# Nanobody edits against a teleost cytosolic fatty-acid binding protein

The target is a cytosolic fatty-acid binding proteins domain-containing protein from Teleostei.

Target sequence: MGGGEGCEYLNRVRSPRTLLCPACLGTAQALSSPSLVLHSQHTMAFSGKWETESQEGYEEFCKLLGIPDDIIEKGRNYKLITEVVQNGEEFTWTQVYPTNKTVSNKFVIGQECDMETIGGKKFKATVTMEGGKLSTSFPKYHHTSEISGGKLIEISTTGSVVLKRTSKKI

Starting nanobody, numbered sequentially along the chain: QVQLVESGGGLVQPGRSLRLSCAASGYTEDIYQMAWYRQAPGKQRELVASILVDIFEYYADSVKGRFTISRDNGKNTVYLQMNSLKPEDTAVYYCNVNPNDYWGQGTQVTVSS

The predicted pose of the binder on its target:
Amino acid sequence: MGGGEGCEYLNRVRSPRTLLCPACLGTAQALSSPSLVLHSQHTMAFSGKWETESQEGYEEFCKLLGIPDDIIEKGRNYKLITEVVQNGEEFTWTQVYPTNKTVSNKFVIGQECDMETIGGKKFKATVTMEGGKLSTSFPKYHHTSEISGGKLIEISTTGSVVLKRTSKKI
Amino acid sequence: QVQLVESGGGLVQPGRSLRLSCAASGYTEDIYQMAWYRQAPGKQRELVASILVDIFEYYADSVKGRFTISRDNGKNTVYLQMNSLKPEDTAVYYCNVNPNDYWGQGTQVTVSS
Repeated sequence: MGGGEGCEYLNRVRSPRTLLCPACLGTAQALSSPSLVLHSQHTMAFSGKWETESQEGYEEFCKLLGIPDDIIEKGRNYKLITEVVQNGEEFTWTQVYPTNKTVSNKFVIGQECDMETIGGKKFKATVTMEGGKLSTSFPKYHHTSEISGGKLIEISTTGSVVLKRTSKKI
Repeated sequence: QVQLVESGGGLVQPGRSLRLSCAASGYTEDIYQMAWYRQAPGKQRELVASILVDIFEYYADSVKGRFTISRDNGKNTVYLQMNSLKPEDTAVYYCNVNPNDYWGQGTQVTVSS
């Protein structure tokens, strides 16, 4: 289950069905080339409906926010649904949380976009892609997404804490 | 020397608002997380609100929709806007920052008619 955005979702839901997912993607270092051979070969690679099957570092990431253990446990077993529509370098990235709450972010590789967390926090981000891997960075926070072994692998890093979420295509 | 200075506490009537501030000084590392905790008499200290990397926010159920945490980007100052205060919000409020788990001395908030 995702990073700090997922922990923020726990804050927005009064139900015991709490959820975690990072939505931030991109980096300020736009190394994306117009090379159609290397970076755009996966123009639809992220498209699909993805269901979380495992996560590592969830508890440590939530604890970084100071979230109490009982709230952390309530969110441990949620299986986030991530729906991605990729058209070349244009992405619509939708996360579906319990109670049918959703957040949807549209971004274009290399362009600064307005984004929103499930908690309603608005921010600006630039997503880059290199070698089929999406990246975004902020002070002290880094996120990547890639397709590996037919699964969506998301990694959120802040300080020494790493949250990894693995999702299967459904 | 790292110092955390809270301000903005006081005595207010129910339904009123207060804004707490916590300024951190003497830090040589980038602060990635700032939080407000509170401790009422006879109770354990509890997390009220937290902000991580200026993006992720968390609020205790008891304050959701009434309190807002914010951080002045580029300054090591965190704020807690407390609206619609209730008597059960009465506590000493503490600022906490990470890395290194520094704590302020606390500021008293009393909500009473």

All structures here are models, and every statement about binding is a computed prediction rather than a measurement.

## Round 1: D30G+F56R

D30G+F56R is predicted to impair binding severely relative to the parent, the best design so far and here the starting nanobody. In the parent, D30 in CDR1 rests against target K140, and F56 in CDR2 lies against target G4, L65 and Y141. Glycine removes one side chain, and arginine brings charge to a largely nonpolar patch. Either could be costly, but the variant cannot be placed reliably on the target.

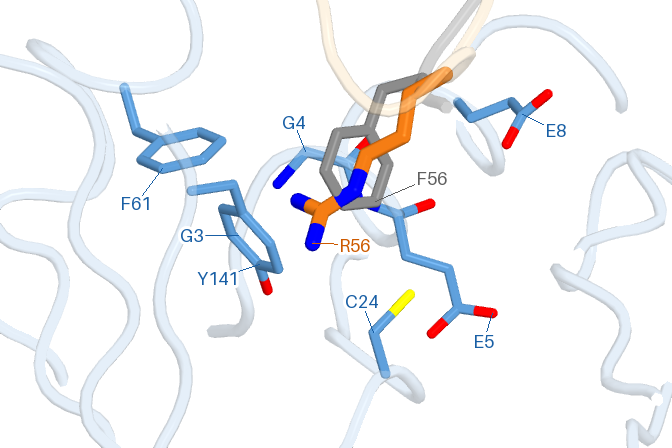
F56R laid onto the parent's pose near target G4, F61 and Y141, with the old side chain gray, the new one orange and target residues blue. In every panel, a dashed line is a polar contact in that particular model; the discussion ignores those that don't recur across predictions.

## Round 2: L52F+Y58F

L52F+Y58F underperforms in silico by a wide margin. The parent's CDR2 sets L52 against target F61, L64 and L65, and Y58 against target I67 and P68. A phenyl ring may crowd the leucine's site, or the tyrosine hydroxyl may matter; without a dependable pose, neither inference can be checked.

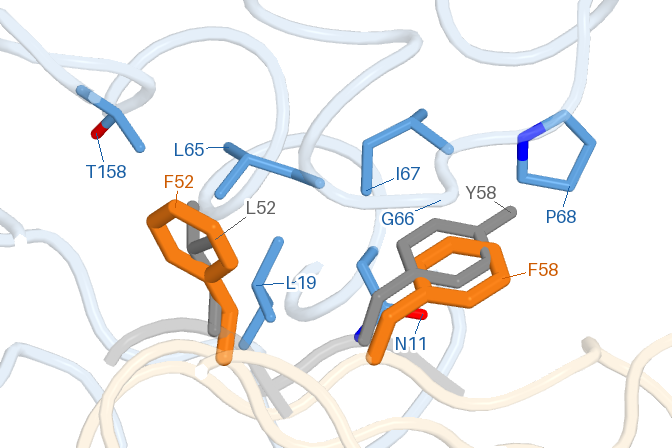
L52F+Y58F with target L65, G66, I67 and P68.

## Round 3: D30N+V53L+F56M

D30N+V53L+F56M is predicted to diminish binding sharply, and its placement is uncertain. The edits neutralize D30 beside target K140, lengthen CDR2 residue V53 where it meets target K140 and Y141, and replace the F56 ring with a flexible chain. Positions 53 and 56 stay hydrophobic, so their shape, or the charge at 30, may be what counts.

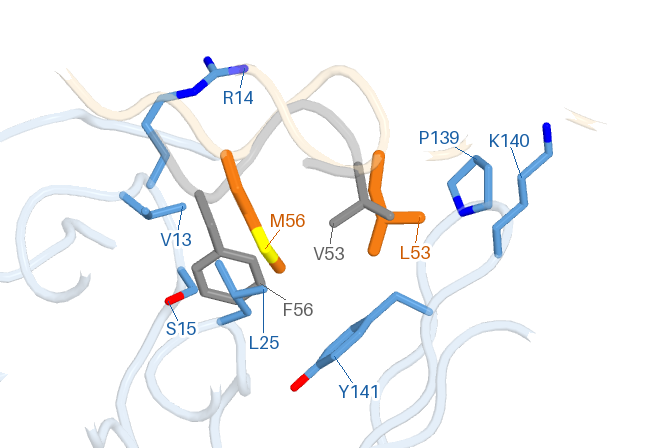
V53L+F56M with target P139, K140 and Y141.

## Round 4: L52I+D54K+F56L

With L52I+D54K+F56L, predicted binding is greatly impaired. D54 in CDR2 only grazes target K121, but lysine there would bring like charges together. The other edits reshape both side chains that meet target L65. Repulsion and poorer fit are plausible causes, although no trustworthy pose emerges.

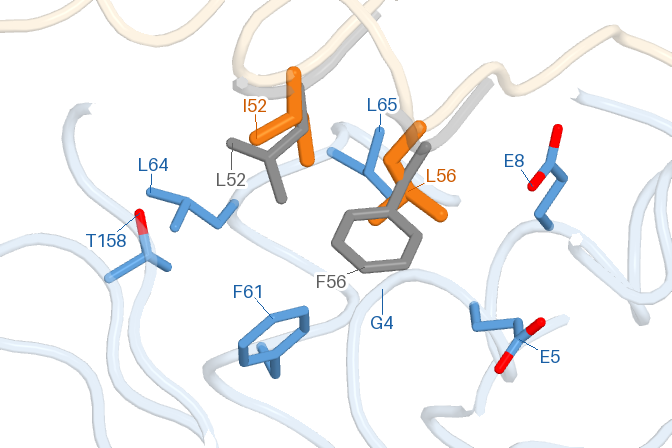
L52I+F56L laid onto the parent's pose near target F61, L64 and L65.

## Round 5: F56Y+Y58N

F56Y+Y58N heavily underperforms the parent in silico, with no well-defined binding mode. Tyrosine adds a hydroxyl to the ring lying against target L65 and Y141. Asparagine, being small and polar, probably cannot cover target I67 and P68 as Y58 does.

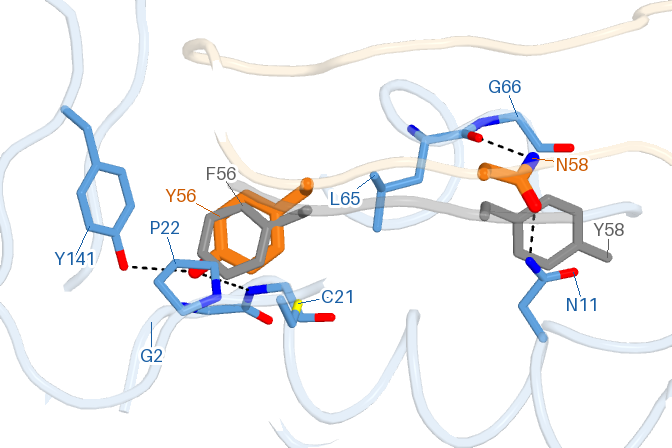
F56Y+Y58N with target G4, L65, G66 and Y141.

## Round 6: I51V+Y58R+Y59F

I51V+Y58R+Y59F, all in CDR2, is predicted to impair binding. In the parent, I51 merely brushes target L65 and K121, and Y59 has no consistent partner. Suspicion therefore falls on Y58R, which trades a ring on a nonpolar surface for a charged chain, but the variant's pose is too uncertain to confirm this.

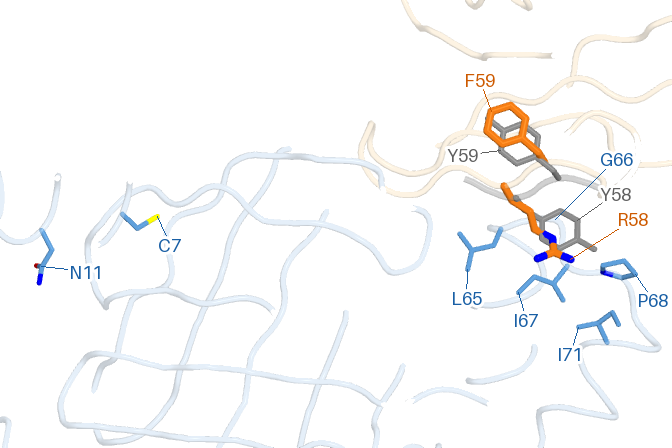
Y58R+Y59F with target N11, I67 and P68.

## Round 7: L52M+E57D+Y58P

For L52M+E57D+Y58P, the prediction is much diminished binding and no reliable pose. Methionine alters the fit against target F61, L64 and L65, while aspartate shortens the CDR2 side chain that forms a salt bridge with target K121. Proline removes the ring at 58 and constrains the backbone. Their separate effects are unknown.

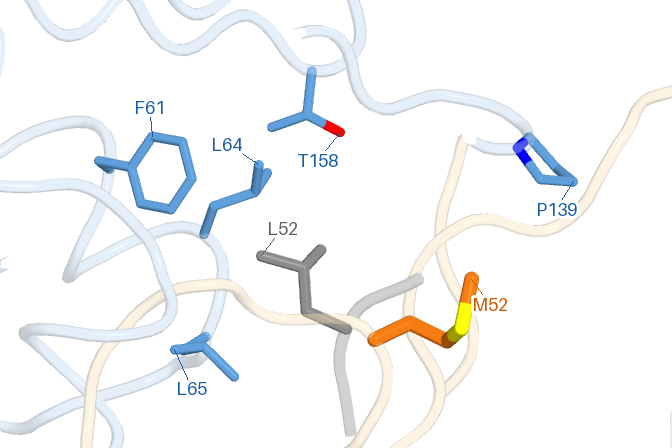
L52M laid onto the parent's pose near target F61, L64 and L65.

## Round 8: F56Y+Y59N

F56Y+Y59N underperforms badly in silico and cannot be positioned with confidence. Since Y59 makes no lasting target contact in the parent, the hydroxyl added at 56 is the more direct suspect. An effect of N59 on the nanobody's own structure remains possible.

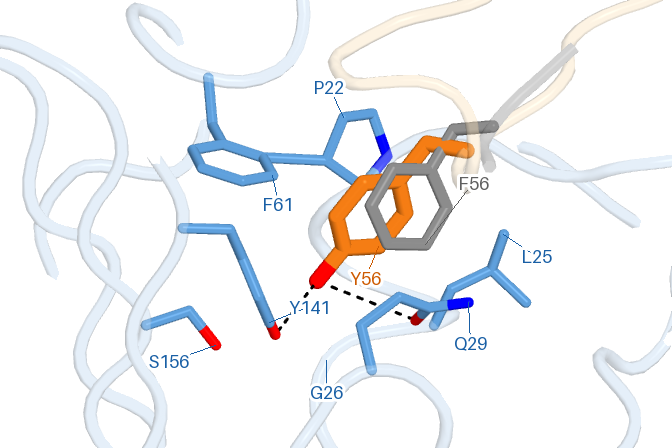
F56Y with target L25, F61 and Y141.

## Round 9: F56P+Y59S

F56P+Y59S is predicted to impair binding strongly, again leaving the pose unresolved. Proline gives up the aromatic surface facing target G4, L65 and Y141 and may distort CDR2, while serine removes a neighboring ring. The starting nanobody remains the parent.

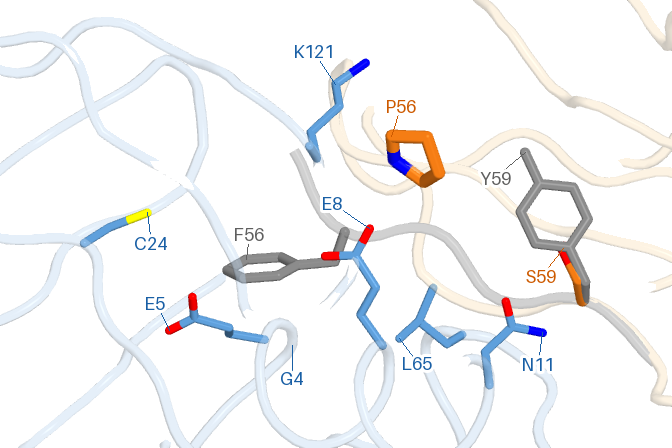
F56P+Y59S laid onto the parent's pose near target G4, N11 and L65.

## Round 10: Y32L+Q33N+E57D

Y32L+Q33N+E57D is predicted to improve binding and becomes the parent. In CDR1, L32 keeps the tyrosine's contacts with target L64 and K140. Whereas Q33 only skims target L64 and L65, the shorter N33 settles against both and hydrogen-bonds to the L64 backbone. Meanwhile D57 loses the salt bridge to target K121 and retains only a faint contact. The better-placed amide at 33 plausibly outweighs that loss, though no edit is tested alone.

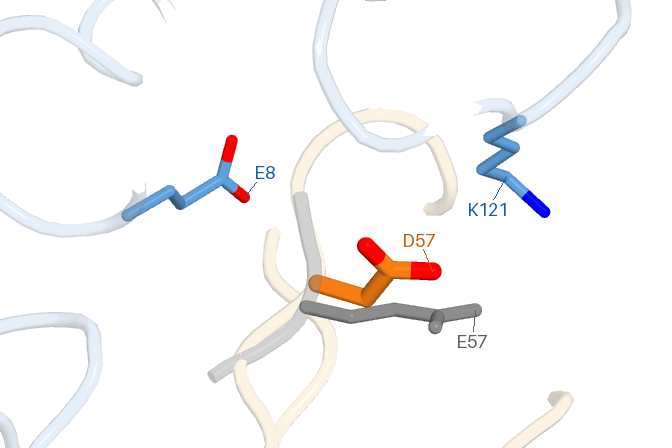
E57D with target E8 and K121.

## Round 11: I51N+D54G

I51N+D54G outperforms the parent in silico, and both edits are carried forward. N51, like the isoleucine before it, scarcely reaches target K121. G54 replaces the aspartate's glancing contact with a backbone hydrogen bond to that lysine, and D57 now forms a salt bridge with it. Glycine permits backbone angles that other residues disfavor, so it may let CDR2 turn toward K121, although N51 could also contribute.

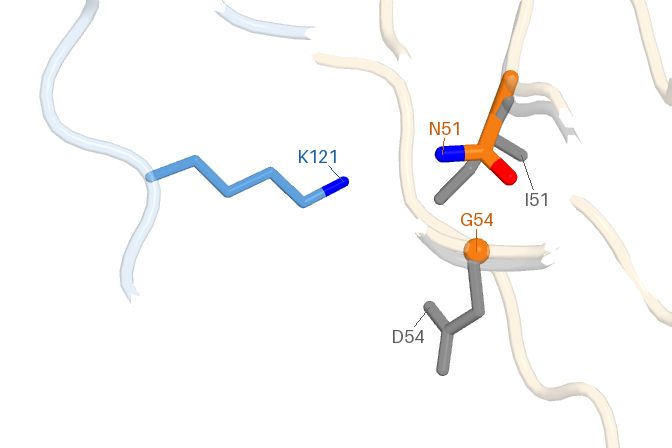
I51N+D54G with target K121.

## Round 12: V53P+G54E

V53P+G54E is predicted to diminish binding substantially. P53 still meets target K140 but loses Y141. E54 gives up the backbone hydrogen bond to target K121 and lies against target F138 and P139, a poor setting for a carboxylate. Binder I55 gains a contact with target F123, but D30 leaves target K140 and N33 loses its bond to target L64. Restricting the CDR2 backbone appears to disturb CDR1's contacts too.

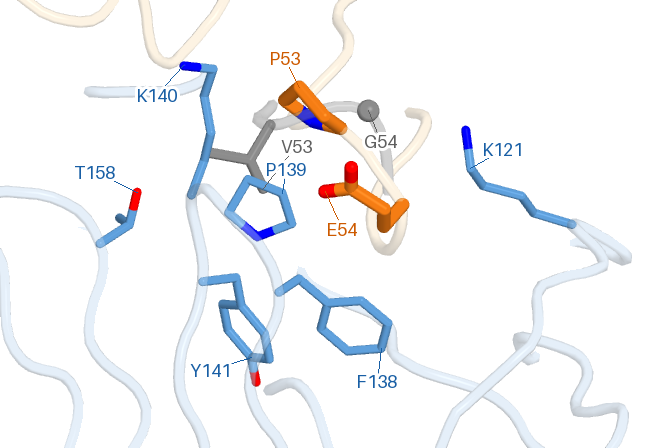
V53P+G54E with target K121, F138, P139, K140 and Y141.

## Round 13: L32F+V53G+D57E

L32F+V53G+D57E falls far short of the parent in silico, with no credible pose. The edits enlarge residue 32 beside target K140, lengthen the acid paired with target K121, and remove the valine side chain that meets target K140 and Y141. The starting design holds its pose with a ring at 32 and glutamate at 57, which makes V53G the likeliest cause.

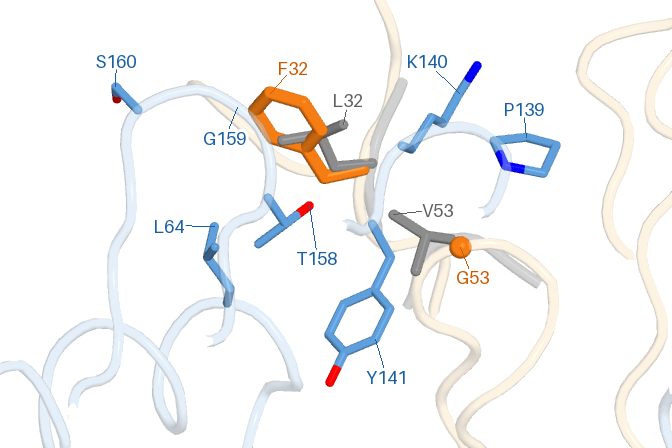
L32F+V53G with target L64, K140 and Y141.

## Round 14: I55V+Y58K

A large impairment of binding is predicted for I55V+Y58K. In the parent's CDR2, I55 contacts target F138 and Y141, and Y58 covers target I67. Valine offers less hydrophobic surface and lysine introduces charge, so both contacts may suffer, although the variant's placement is unreliable.

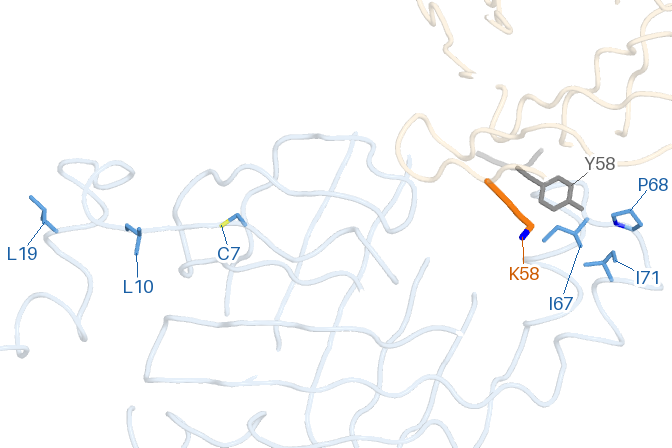
Y58K with target I67, P68 and I71.

## Round 15: S50D+F56Y

S50D+F56Y is predicted to diminish binding greatly and yields no convincing pose. In the parent, S50 in CDR2 hydrogen-bonds to the backbone of target L65, and F56 lies against target G4, F61 and Y141. A charged aspartate cannot replace serine as a hydrogen-bond donor, and tyrosine again adds polarity at 56. Either change could be responsible.

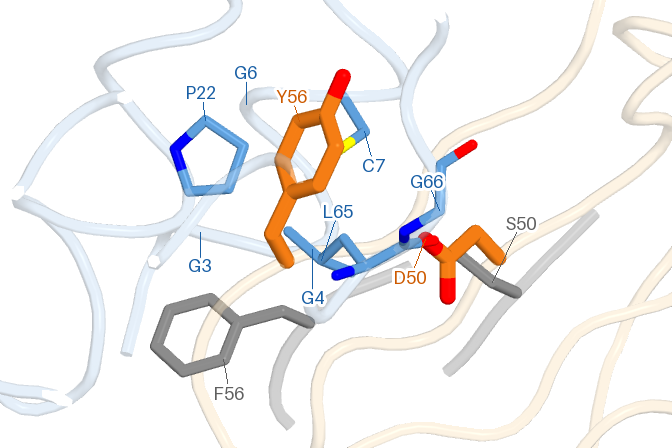
S50D+F56Y laid onto the parent's pose near target G4, L65 and G66.

## Round 16: D57T+Y58L

In silico, D57T+Y58L underperforms by a large margin. Neutral T57 forfeits the salt bridge and only brushes target E8 and K121. L58 leaves target I67 for target L20 and L65, and the nanobody shifts, separating its framework residue L47 from target G66. The acid and the ring together seem to help hold the orientation.

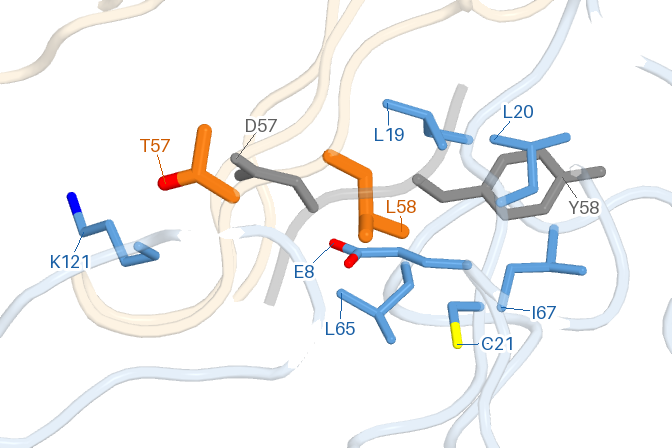
D57T+Y58L with target E8, L20, L65, I67 and K121.

## Round 17: L32Y+D57E

L32Y+D57E, which restores the starting residues at both positions, is predicted to impair binding. Y32 keeps the contact with target K140 and adds target T158 and G159, while E57 preserves the salt bridge to target K121. These contacts do not explain the decline. The result does suggest that L32, D57 or both are useful alongside N33.

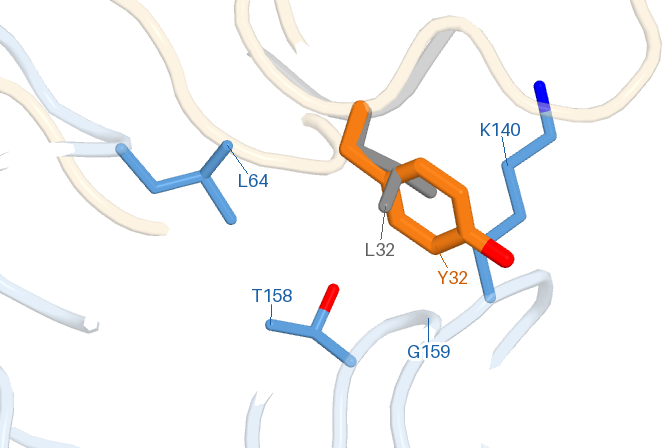
L32Y with target L64, K140, T158 and G159.

## Round 18: Y59H+N98Q

Y59H+N98Q is predicted to boost binding and becomes the parent. H59 keeps the backbone hydrogen bond to target N11 that Y59 makes by this stage, and Q98 in CDR3 grazes target L64 just as N98 does. The changes appear elsewhere in the binder. E29 gains a backbone hydrogen bond to target K140, and L32 regains contact with target L64. D30 leaves target K140, and binder R71 no longer holds its positive charge near that lysine. The benefit may therefore be indirect, and it cannot be assigned to either edit.

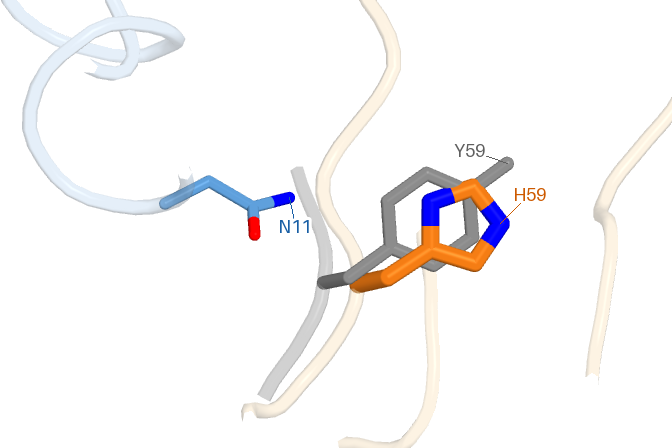
Y59H with target N11.

## The resulting design

The best design overall carries Y32L+Q33N+I51N+D54G+E57D+Y59H+N98Q. It far outperforms the starting nanobody in silico, and its interface is modeled with confidence.

Final sequence: QVQLVESGGGLVQPGRSLRLSCAASGYTEDILNMAWYRQAPGKQRELVASNLVGIFDYHADSVKGRFTISRDNGKNTVYLQMNSLKPEDTAVYYCNVQPNDYWGQGTQVTVSS

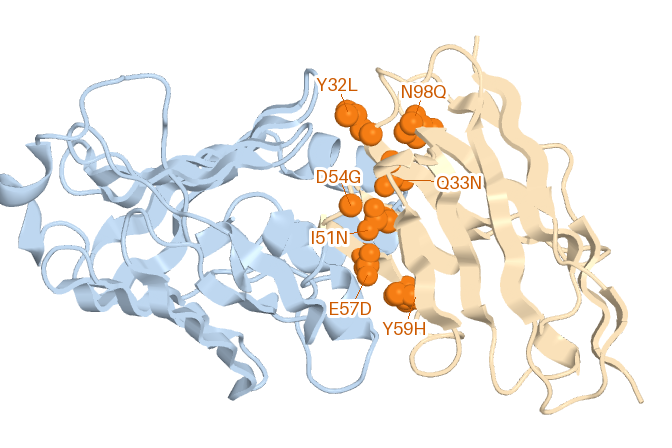
The final complex, with the target pale blue, the nanobody pale orange and side chains that differ from the start as orange spheres.

## What the target wants from a binder

The predictions favor a closely fitted hydrophobic CDR2. Binder L52 meets target F61, L64 and L65; V53 meets target K140 and Y141; I55 meets target F138 and Y141; F56 meets target G4, F61 and Y141; and Y58 covers target I67. Every variant altering one of these underperforms, even with conservative replacements, though always alongside other edits.

Around this core, the models favor small polar side chains that reach the target's backbone, with N33 bonding to target L64 and S50 to target L65. They also favor leucine at 32 against target L64 and K140, flexible glycine at 54, and an acid at 57, here aspartate, paired with target K121. Backbone hydrogen bonds link binder E29 and I31 to target K140, and binder H59 to target N11. The framework contributes as well: L47 rests on target G66, D61 forms a salt bridge with target R14, and binder K64 bonds to the backbone of target N11.

The predictions argue against charge or added polarity at 56, loss of the tyrosine at 58, proline in the CDR2 core, and a charged replacement for S50 or G54. Refining the residues around the hydrophobic core, while keeping the core itself intact, is the approach they favor.